# Tuning an antibody Fv against an acyl carrier protein

The target is an acyl carrier protein from Algibacter: MNDIILKYIKEDLLNNEIEDDFDDSEDLLGGGILDSLGMVQLIAFVENEFKIQVGPEDMIIENFMTVGHIVNYIKGK

The starting design is an antibody Fv: VH: EVQLVESGAEVKKPGSSVKVSCKASGGTGSNYEDSWVRQAPGQGLEWMGGIVTIFDAANYAQKFQGRVTITADRSTSTVYMELSGLRSEDTAVYYCARMNVLETGIFIDLWGRGTLVTVSS VL: QSVLTQPPSASGTPGQRVTISCSGSSSIIEKNEVYWYQQLPGTAPKLLIYRDNKLPSGVPDRFSGSKSGTSASLAISGLRSEDEADYYCATFGNSSKDYVFGGGTKLTVL

Modelled complex:
């Protein structure tokens, strides 16, 4: 899961144009890796790729702050 | 089904501000941006900006930067657009619109009925 | 400056095929998906074509979209009087975060 999500962020959302590499512990929005629209695109990718639905009550930054948090959220579904 | 309802029509004087609301009702889902699009009489559609409500983050078209403020109240499912320094050319129908955000595309698929703002002296 | 250019007007007679063009740069048209909106007189716009050539539920298949290079095209076959409307192309600029509309085309059915 981590590698699939990291690959999507790095290749598709950032177009392989990153200054510093990052792992599954980096704060995506607060660390400036993604903007808010990029975060929504990532959530849409996760829903489609892993066949889950993120409801309104789960749309909190704590579930999606890092790739690690996203993987944990997916596993709890 | 989601429905978008704008606040009622307004008449404003030049130099003042207007704040229009858009209430969303029905539906669920989280992968959207709520936007404002205006249309002056006899003219085309003009995207003004939008907000990703879950992150409280607004984006503005360059033309409106500094004049428009878009905010959201998540407890009432309401989005607001405030336009300042009104001029006669700001007379238009103002639509709220929902942008569907997919991994492969971002597009408006839901429109409100629009509300008329008239700027006259 | 992302500008989508449409002819200001188009016309046809019932039963004919009409096309409406939408021109831009390759960085706008080729790299982004093109959407089309229909606005009937006195109403809000509605989505007509998404992702270049796909039809939402409820849109008749006599509407079609295509894209090549710096141009996109909306085609209406079997033209009807109820197709008299304004038509807008649109794209989303991913880097600018702008949703851009073309200037619109007024279609008259003679």
């Amino acid at each position: 899961m981590n590698d699939i999500i990291l690959k999507y962020i790095k290749e598709d959302l950032l177009n392989n144009e990153i200054e510093d590499d990052f792992d599954d512990s980096e704060d995506l929005l607060g660390g400036g890796i993604l903007d808010s629209l990029g975060m929504v695109q990532l959530i849409a990718f996760v829903e489609n790729e892993f066949k889950i639905q993120v409801g309104p009550e789960d749309m909190i930054i704590e579930n999606f702050m890092t790739v690690g948090h996203i993987v944990n959220y997916i596993k709890g579904k | 089904e989601v429905q978008l309802v704008e606040s009622g029509a307004e008449v404003k004087k030049p130099g003042s501000s207007v704040k229009v609301s858009c209430k969303a009702s029905g539906g669920t889902g989280s992968n959207y941006e709520d936007s404002w699009v205006r249309q002056a009489p006899g003219q085309g559609l003009e995207w003004m900006g939008g907000i990703v409500t879950i992150f409280d983050a607004a984006n503005y078209a360059q033309k409106f930067q500094g004049r428009v403020t878009i905010t959201a109240d998540r407890s009432t499912s309401t989005v607001y657009m405030e336009l300042s320094g009104l001029r006669s050319e700001d007379t238009a129908v103002y639509y709220c619109a929902r942008m569907n955000v997919l991994e492969t595309g971002i597009f408006i698929d839901l429109w409100g009925r629009g509300t008329l703002v008239t700027v006259s002296s | 400056q992302s500008v989508l250019t449409q002819p200001p007007s188009a016309s046809g007679t019932p039963g004919q095929r009409v096309t409406i063009s939408c021109s831009g740069s390759s960085s706008i048209i080729e790299k982004n998906e093109v959407y089309w909106y229909q606005q009937l007189p006195g109403t809000a716009p509605k989505l007509l074509i998404y992702r270049d050539n796909k039809l939402p539920s409820g849109v008749p298949d006599r509407f079609s979209g295509s894209k090549s290079g710096t141009s996109a095209s909306l085609a209406i076959s079997g033209l009807r009087s109820e197709d008299e409307a304004d038509y807008y192309c649109a794209t989303f600029g991913n880097s600018s975060k702008d949703y851009v509309f073309g200037g619109g085309t007024k279609l008259t059915v003679l």

Residues are numbered sequentially along each chain. HC and LC mark the antibody's heavy and light chains, and unmarked residues belong to the target. All structures and binding effects here are computed, not measured.

The starting Fv sits across the target helix that begins at S36. CDR-H2 covers S36, M39 and V40 and reaches the loop holding M59, where CDR-H1 also rests. CDR-H3 lies along the stretch from L37 to N48, while CDR-L3 meets D35 and L37.

## CDR-H2 and CDR-L3 beside the helix

The first mutant is HC F55->L. The original ring nestles among L29, S36, M39, V40 and I61. With this substitution, the binder ends up with weaker predicted binding. The mutant cannot be placed reliably on the target. Leucine is hydrophobic too, so the size and flat shape of the ring may matter.

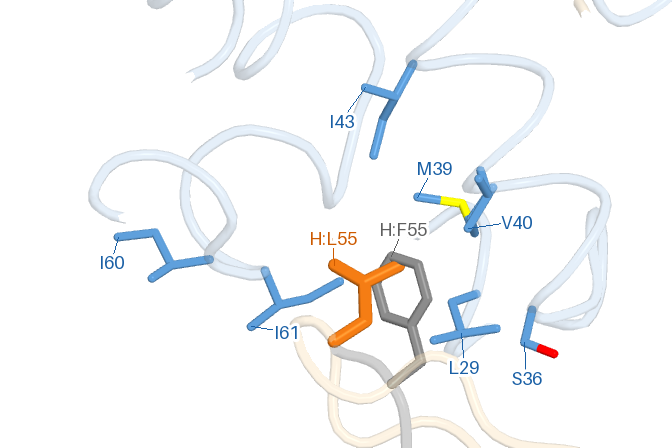
HC F55->L near M39, V40 and I61, with the old side chain gray, the new one orange and target residues blue. The close-ups each come from a single predicted structure, whose polar contacts are dashed; the description keeps to bonds found in a majority of the models.

Next comes HC A57->P + LC F92->P. The alanine only grazes S36, and the phenylalanine rests against L37. Relative to the starting design, this mutant is predicted to bind worse. Its position on the target is uncertain. Proline restricts the backbone and removes an amide hydrogen, which could disturb either loop.

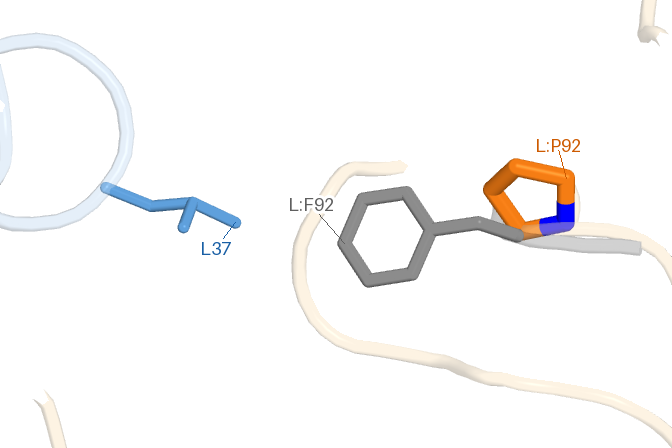
LC F92->P beside L37, overlaid on the earlier pose.

LC K97->R replaces a lysine that forms a salt bridge with D35. Under this substitution, predicted affinity moves upward. Arginine keeps the salt bridge and adds a hydrogen bond to Q41, probably because its broad guanidinium group can serve more than one partner. This becomes the best design so far.

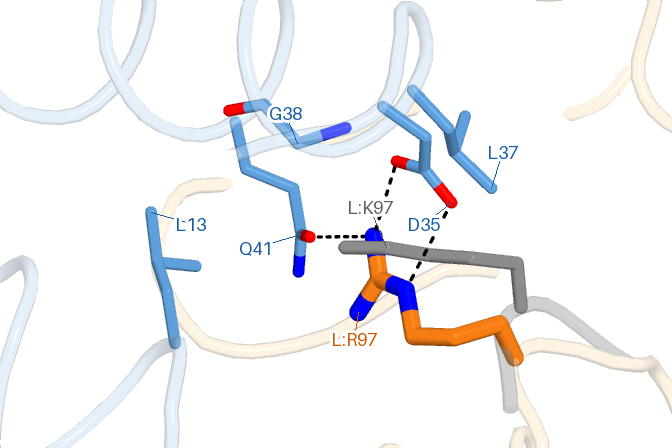
LC K97->R near D35 and Q41, with the old binder overlaid on the new pose.

In HC T28->S + HC F55->Y, the threonine now has no lasting hold on the target, while the phenylalanine contacts M39 and I43. The binder ends up with far weaker predicted binding. No dependable pose emerges. Pushing a hydroxyl into hydrophobic surroundings is a plausible cost, though the serine may contribute.

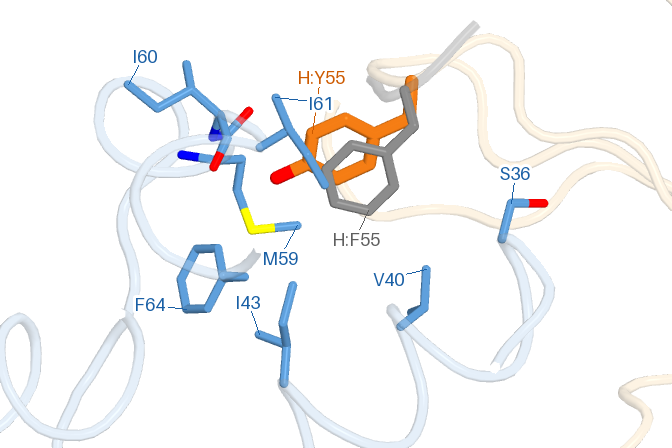
HC F55->Y near I43, I60 and I61, overlaid on the earlier pose.

## The CDR-H3 tip and other loop contacts

HC S30->I + HC E103->P alters separate loops. The serine touches M59. The glutamate lies against A44 and F45 and hydrogen-bonds to N48 and, through its backbone, to Y8. Relative to the best design so far, this mutant is predicted to bind better.

Isoleucine spreads across V54, P56 and M59. Proline gives up N48 but keeps the backbone bond and fits against Y8, A44 and F45, while HC N31 leaves V40. Both new side chains appear to suit their nonpolar neighbors, so neither can take sole credit. Both are carried forward.

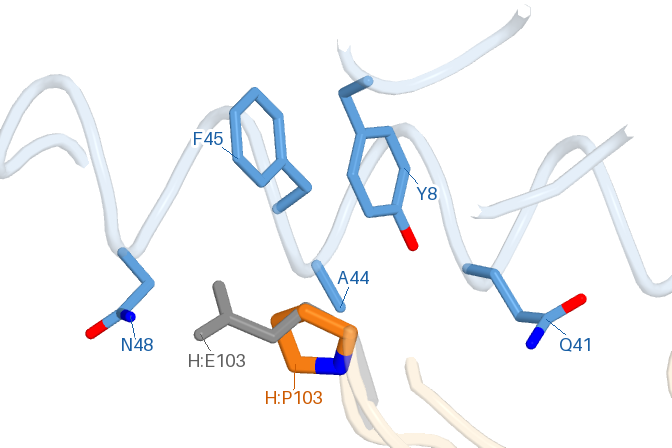
HC E103->P among Y8, A44, F45 and N48.

HC N59->S + HC P103->M replaces an asparagine hydrogen-bonded to S36 and the proline lying against Y8, A44 and F45. Under these substitutions, predicted affinity moves downward. Serine loses S36. Methionine keeps the backbone bond to Y8 but lies against F45 and N48. Elsewhere, HC F55 gains L29 and LC N94 loses its bond to the D12 backbone. A shorter polar side chain or a more flexible tip could explain the decline.

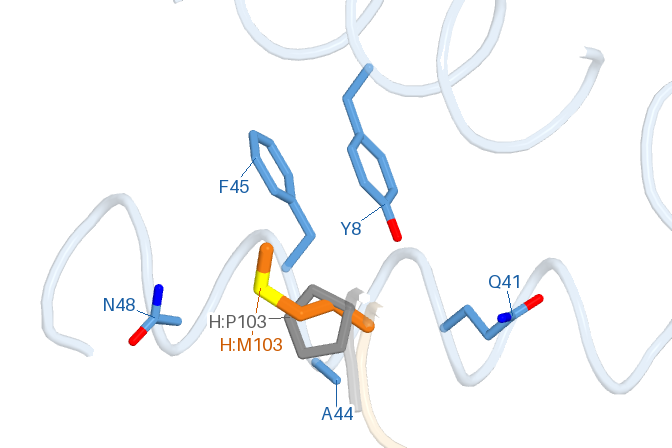
HC P103->M near Y8, F45 and N48.

LC R97->I exchanges the arginine that engages D35 and Q41. The binder ends up with much weaker predicted binding. Isoleucine finds no stable partner, and LC N94 again lets go of D12. Since this substitution comes alone, it suggests that the acidic, polar site needs a long, positively charged side chain.

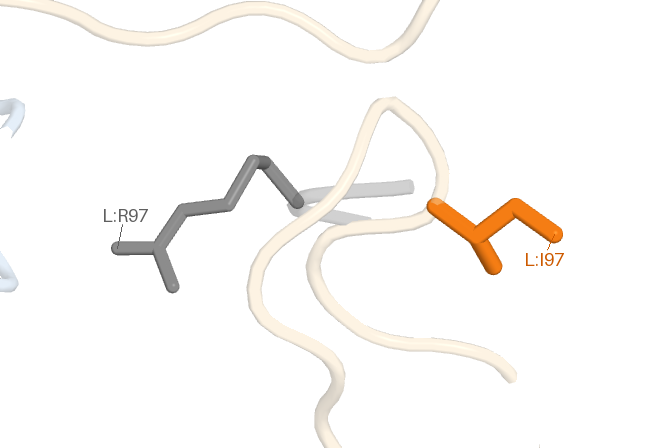
LC R97->I, with the old binder overlaid on the new pose and no target residue close enough to draw.

HC P103->K + LC R97->S changes the proline at Y8, A44 and F45 along with the arginine at D35 and Q41. Relative to the best design so far, this mutant is expected to bind far worse. Its placement is unresolved. Serine cannot form the salt bridge, and lysine brings charge to a largely nonpolar patch, so both may hurt.

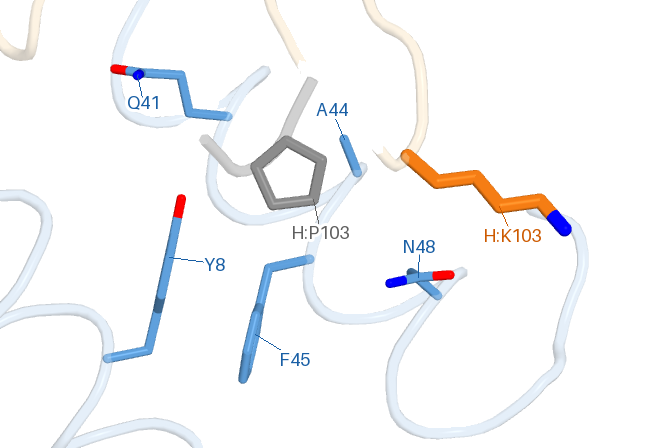
HC P103->K near Y8, A44 and F45, overlaid on the earlier pose.

## The heavy chain from the target's M59 loop to its helix

HC I54->P replaces an isoleucine that leans on M59. Under this substitution, predicted affinity rises. Proline keeps that contact while its surroundings rearrange: HC Y32 gains M59, HC E33 gains V40 and HC F55 gains I60. Meanwhile, HC I30 leaves V54 and M59, and HC N31 loses a hydrogen bond to E47. Proline may hold CDR-H2 in a shape that seats its neighbors better, and it is carried forward.

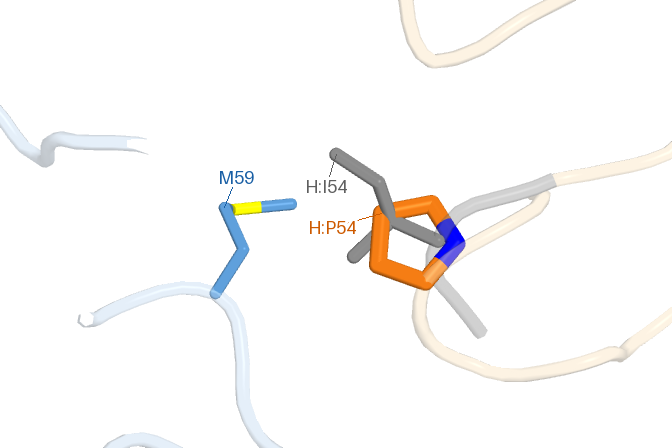
HC I54->P beside M59.

HC N59->Y changes an asparagine that hydrogen-bonds to S36 and now also touches L37. The binder ends up with poorer predicted binding. Tyrosine retains L37 but loses the hydrogen bond, as serine did earlier. Asparagine seems to offer a polar group at just the distance S36 needs.

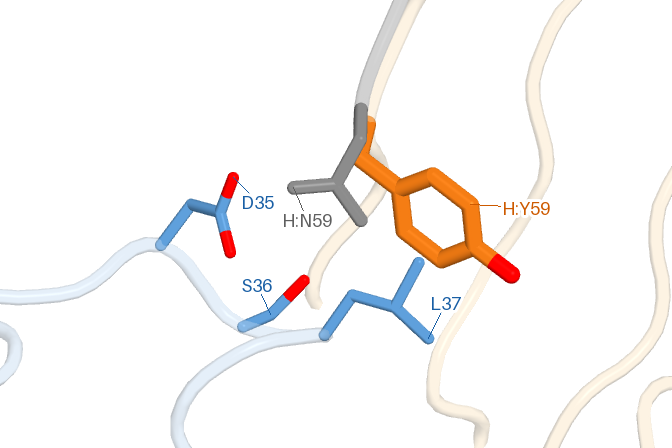
HC N59->Y near D35, S36 and L37.

In HC F55->Y + LC R97->G, the original ring contacts M39, I43, M59 and I60, and the arginine engages D35 and Q41. Relative to the best design so far, this mutant is predicted to bind much worse. No trustworthy arrangement is found. Losing arginine was already costly alone, so this result says little about the tyrosine.

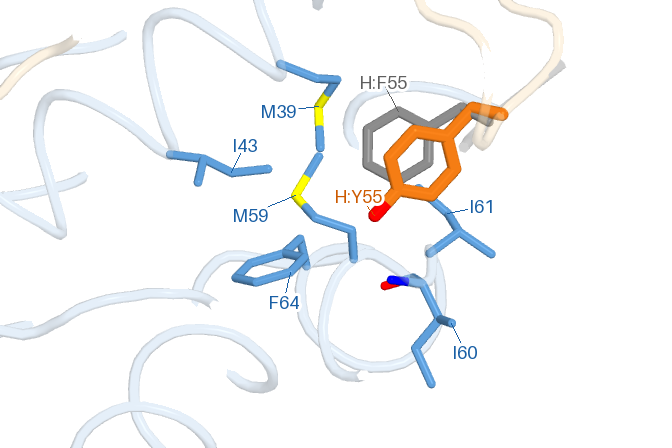
HC F55->Y near M39, I43 and I60, overlaid on the earlier pose.

HC I30->S + HC V101->K replaces an isoleucine touching P56 and a valine set against V40 and Q41. Under this pair, predicted affinity falls sharply. The mutant has no well-defined pose. Serine was present at HC position 30 in the starting design, so suspicion falls more on crowding a long, charged lysine against the helix, although that change is never tested alone.

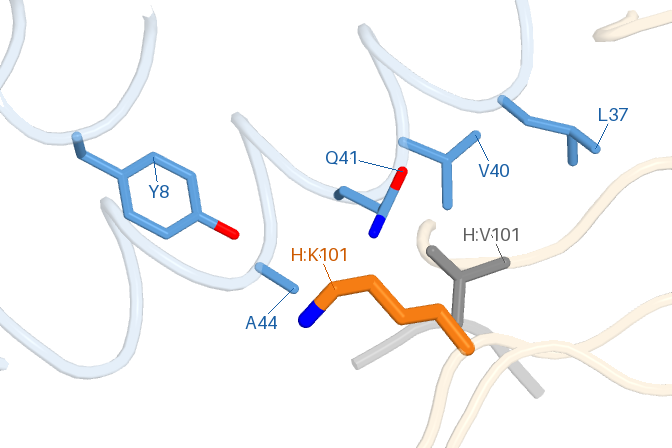
HC V101->K near V40, Q41 and A44.

HC I30->P changes only the isoleucine at P56. The binder ends up with lower predicted affinity. Proline contacts V54 and M59 instead. HC N31 regains E47 and HC E33 trades V40 for L37, while HC Y32 loses M59 and HC V52 loses L37. The constrained backbone may unsettle nearby contacts, though these mixed changes give no clear explanation.

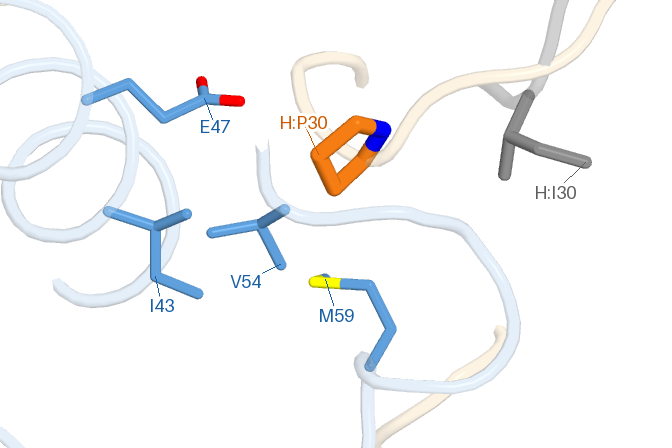
HC I30->P near V54 and M59, with the old binder overlaid on the new pose.

HC I30->V + HC I106->T trims the side chain at P56 and another lying against L37 and Q41. Relative to the best design so far, this mutant is expected to bind worse. Valine touches P56 and M59, threonine hydrogen-bonds to Q41, and the Fv shifts. HC R74 bonds to the backbone of P56 and M59. L37 gains HC E33 but loses its contacts with HC positions 52, 59 and 106, and HC Y32 leaves M59. The new hydrogen bonds may not repay the lost hydrophobic cover.

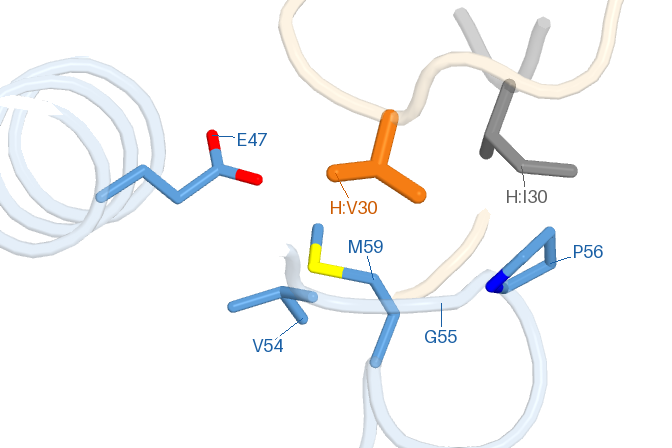
HC I30->V near P56 and M59, with the old binder overlaid on the new pose.

## Around the target's S36, L37 and Q41

In HC A57->S + HC L102->T, the alanine has a backbone hydrogen bond to S36, and the leucine only brushes Q41 and A44. Under these substitutions, predicted affinity moves upward. Serine keeps the backbone bond and adds a side-chain bond to S36, while threonine bonds to Q41 through its backbone. Small polar residues seem to suit these spots, although their contributions cannot be separated. Both join the best design so far.

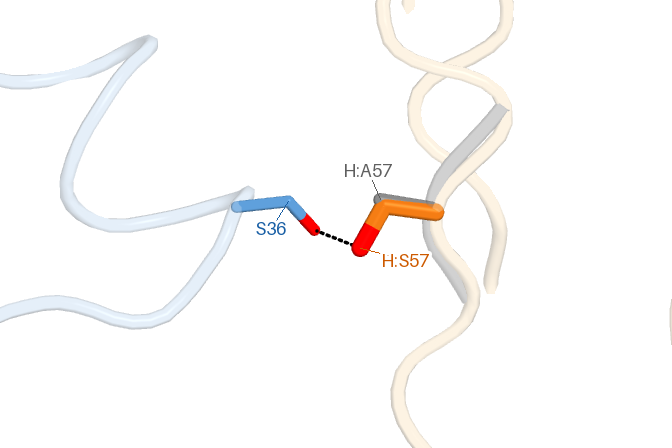
HC A57->S beside S36.

LC F92->A removes the ring that rests against L37. The binder ends up with weaker predicted binding. Alanine falls short of the target, and HC N59 also loses L37. HC P103 stops leaning on Y8 but gains a backbone bond to Q41. The ring probably helps enclose the target's leucine.

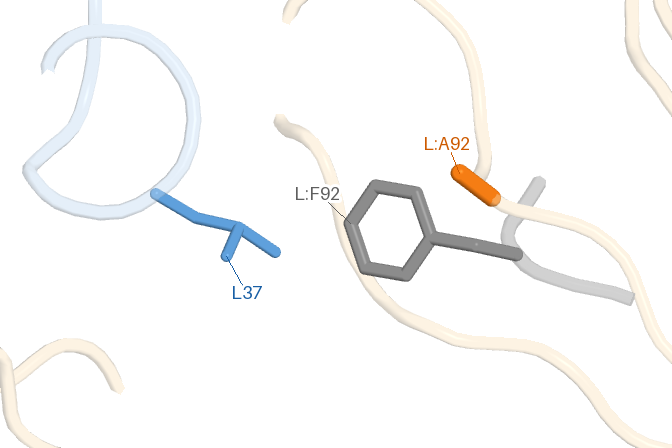
LC F92->A beside L37.

LC F92->Y + LC N94->D alters that ring and an asparagine that hydrogen-bonds to N15 and the backbone of D12 and L13. Relative to the best design so far, this mutant is predicted to bind worse. Tyrosine keeps L37, but aspartate makes no lasting contact. HC F55 loses M59 and I60, and HC S57 loses its backbone bond to S36. Aspartate cannot donate hydrogen bonds to backbone carbonyls, a plausible cause, though tyrosine may share the blame.

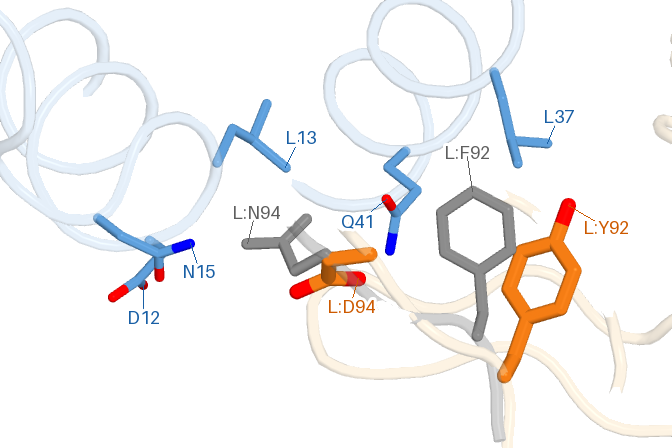
LC F92->Y + LC N94->D near D12, L13, N15 and L37.

LC F92->L puts a branched side chain in place of the ring at L37. Under this substitution, predicted affinity drops steeply. Leucine still touches L37, and HC V101 gains it too. However, HC V52 loses L37, HC E33 loses V40 and HC S57 loses its backbone bond to S36. The ring's shape may help seat the heavy chain, but the contacts do not explain why leucine appears costlier than alanine.

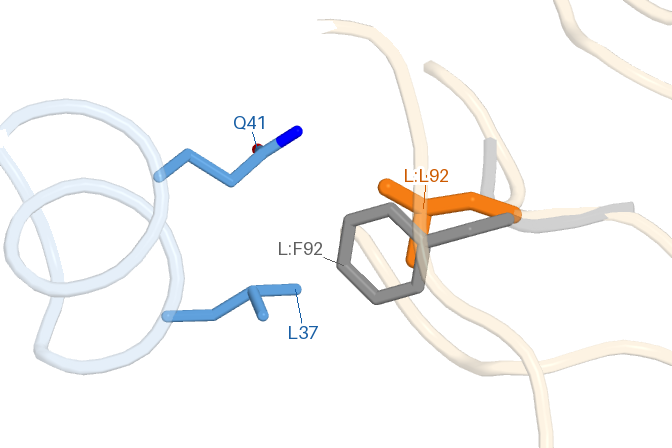
LC F92->L near L37 and Q41.

## The whole interface

The best design overall carries HC S30->I + HC I54->P + HC A57->S + HC L102->T + HC E103->P + LC K97->R. It is predicted to bind far better than the start, with a confidently modelled interface.

Its sequence is: VH: EVQLVESGAEVKKPGSSVKVSCKASGGTGINYEDSWVRQAPGQGLEWMGGIVTPFDSANYAQKFQGRVTITADRSTSTVYMELSGLRSEDTAVYYCARMNVTPTGIFIDLWGRGTLVTVSS VL: QSVLTQPPSASGTPGQRVTISCSGSSSIIEKNEVYWYQQLPGTAPKLLIYRDNKLPSGVPDRFSGSKSGTSASLAISGLRSEDEADYYCATFGNSSRDYVFGGGTKLTVL

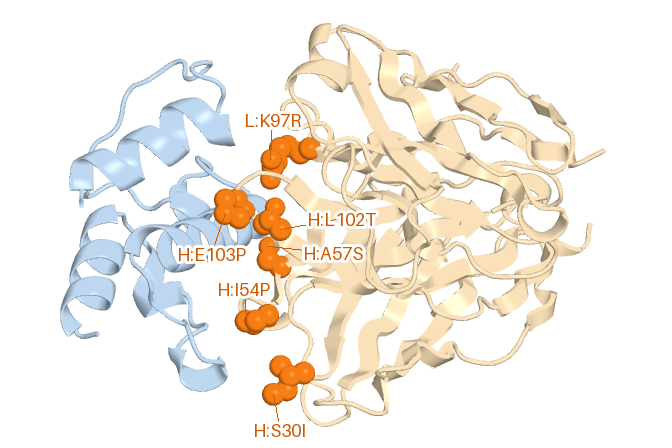
The final complex, with the target pale blue, the binder pale orange and side chains that differ from the start as orange spheres.

## What this target wants

The predictions favor close hydrophobic cover of the helix and the adjoining loop. Phenylalanine suits HC position 55, among M39, I43, M59, I60 and I61, and LC position 92, against L37. HC V52, HC V101 and HC I106 cover L37, V40 and Q41 between them. Proline is favored at HC position 54, beside M59, and appears to suit HC position 103, against Y8, A44 and F45. Isoleucine is the favored choice at HC position 30, although it has no steady contact in the final model.

Around this core, the predictions favor well-placed polar groups: arginine at LC position 97 for D35, HC S57 and HC N59 for S36, and LC N94 for D12, L13 and N15. HC T102 offers its backbone to Q41.

They disfavor removing the positive charge opposite D35, replacing either phenylalanine even with leucine, and giving up the asparagine bond to S36. On evidence from paired substitutions only, they also disfavor tyrosine at HC position 55, lysine at HC positions 101 and 103, and aspartate at LC position 94.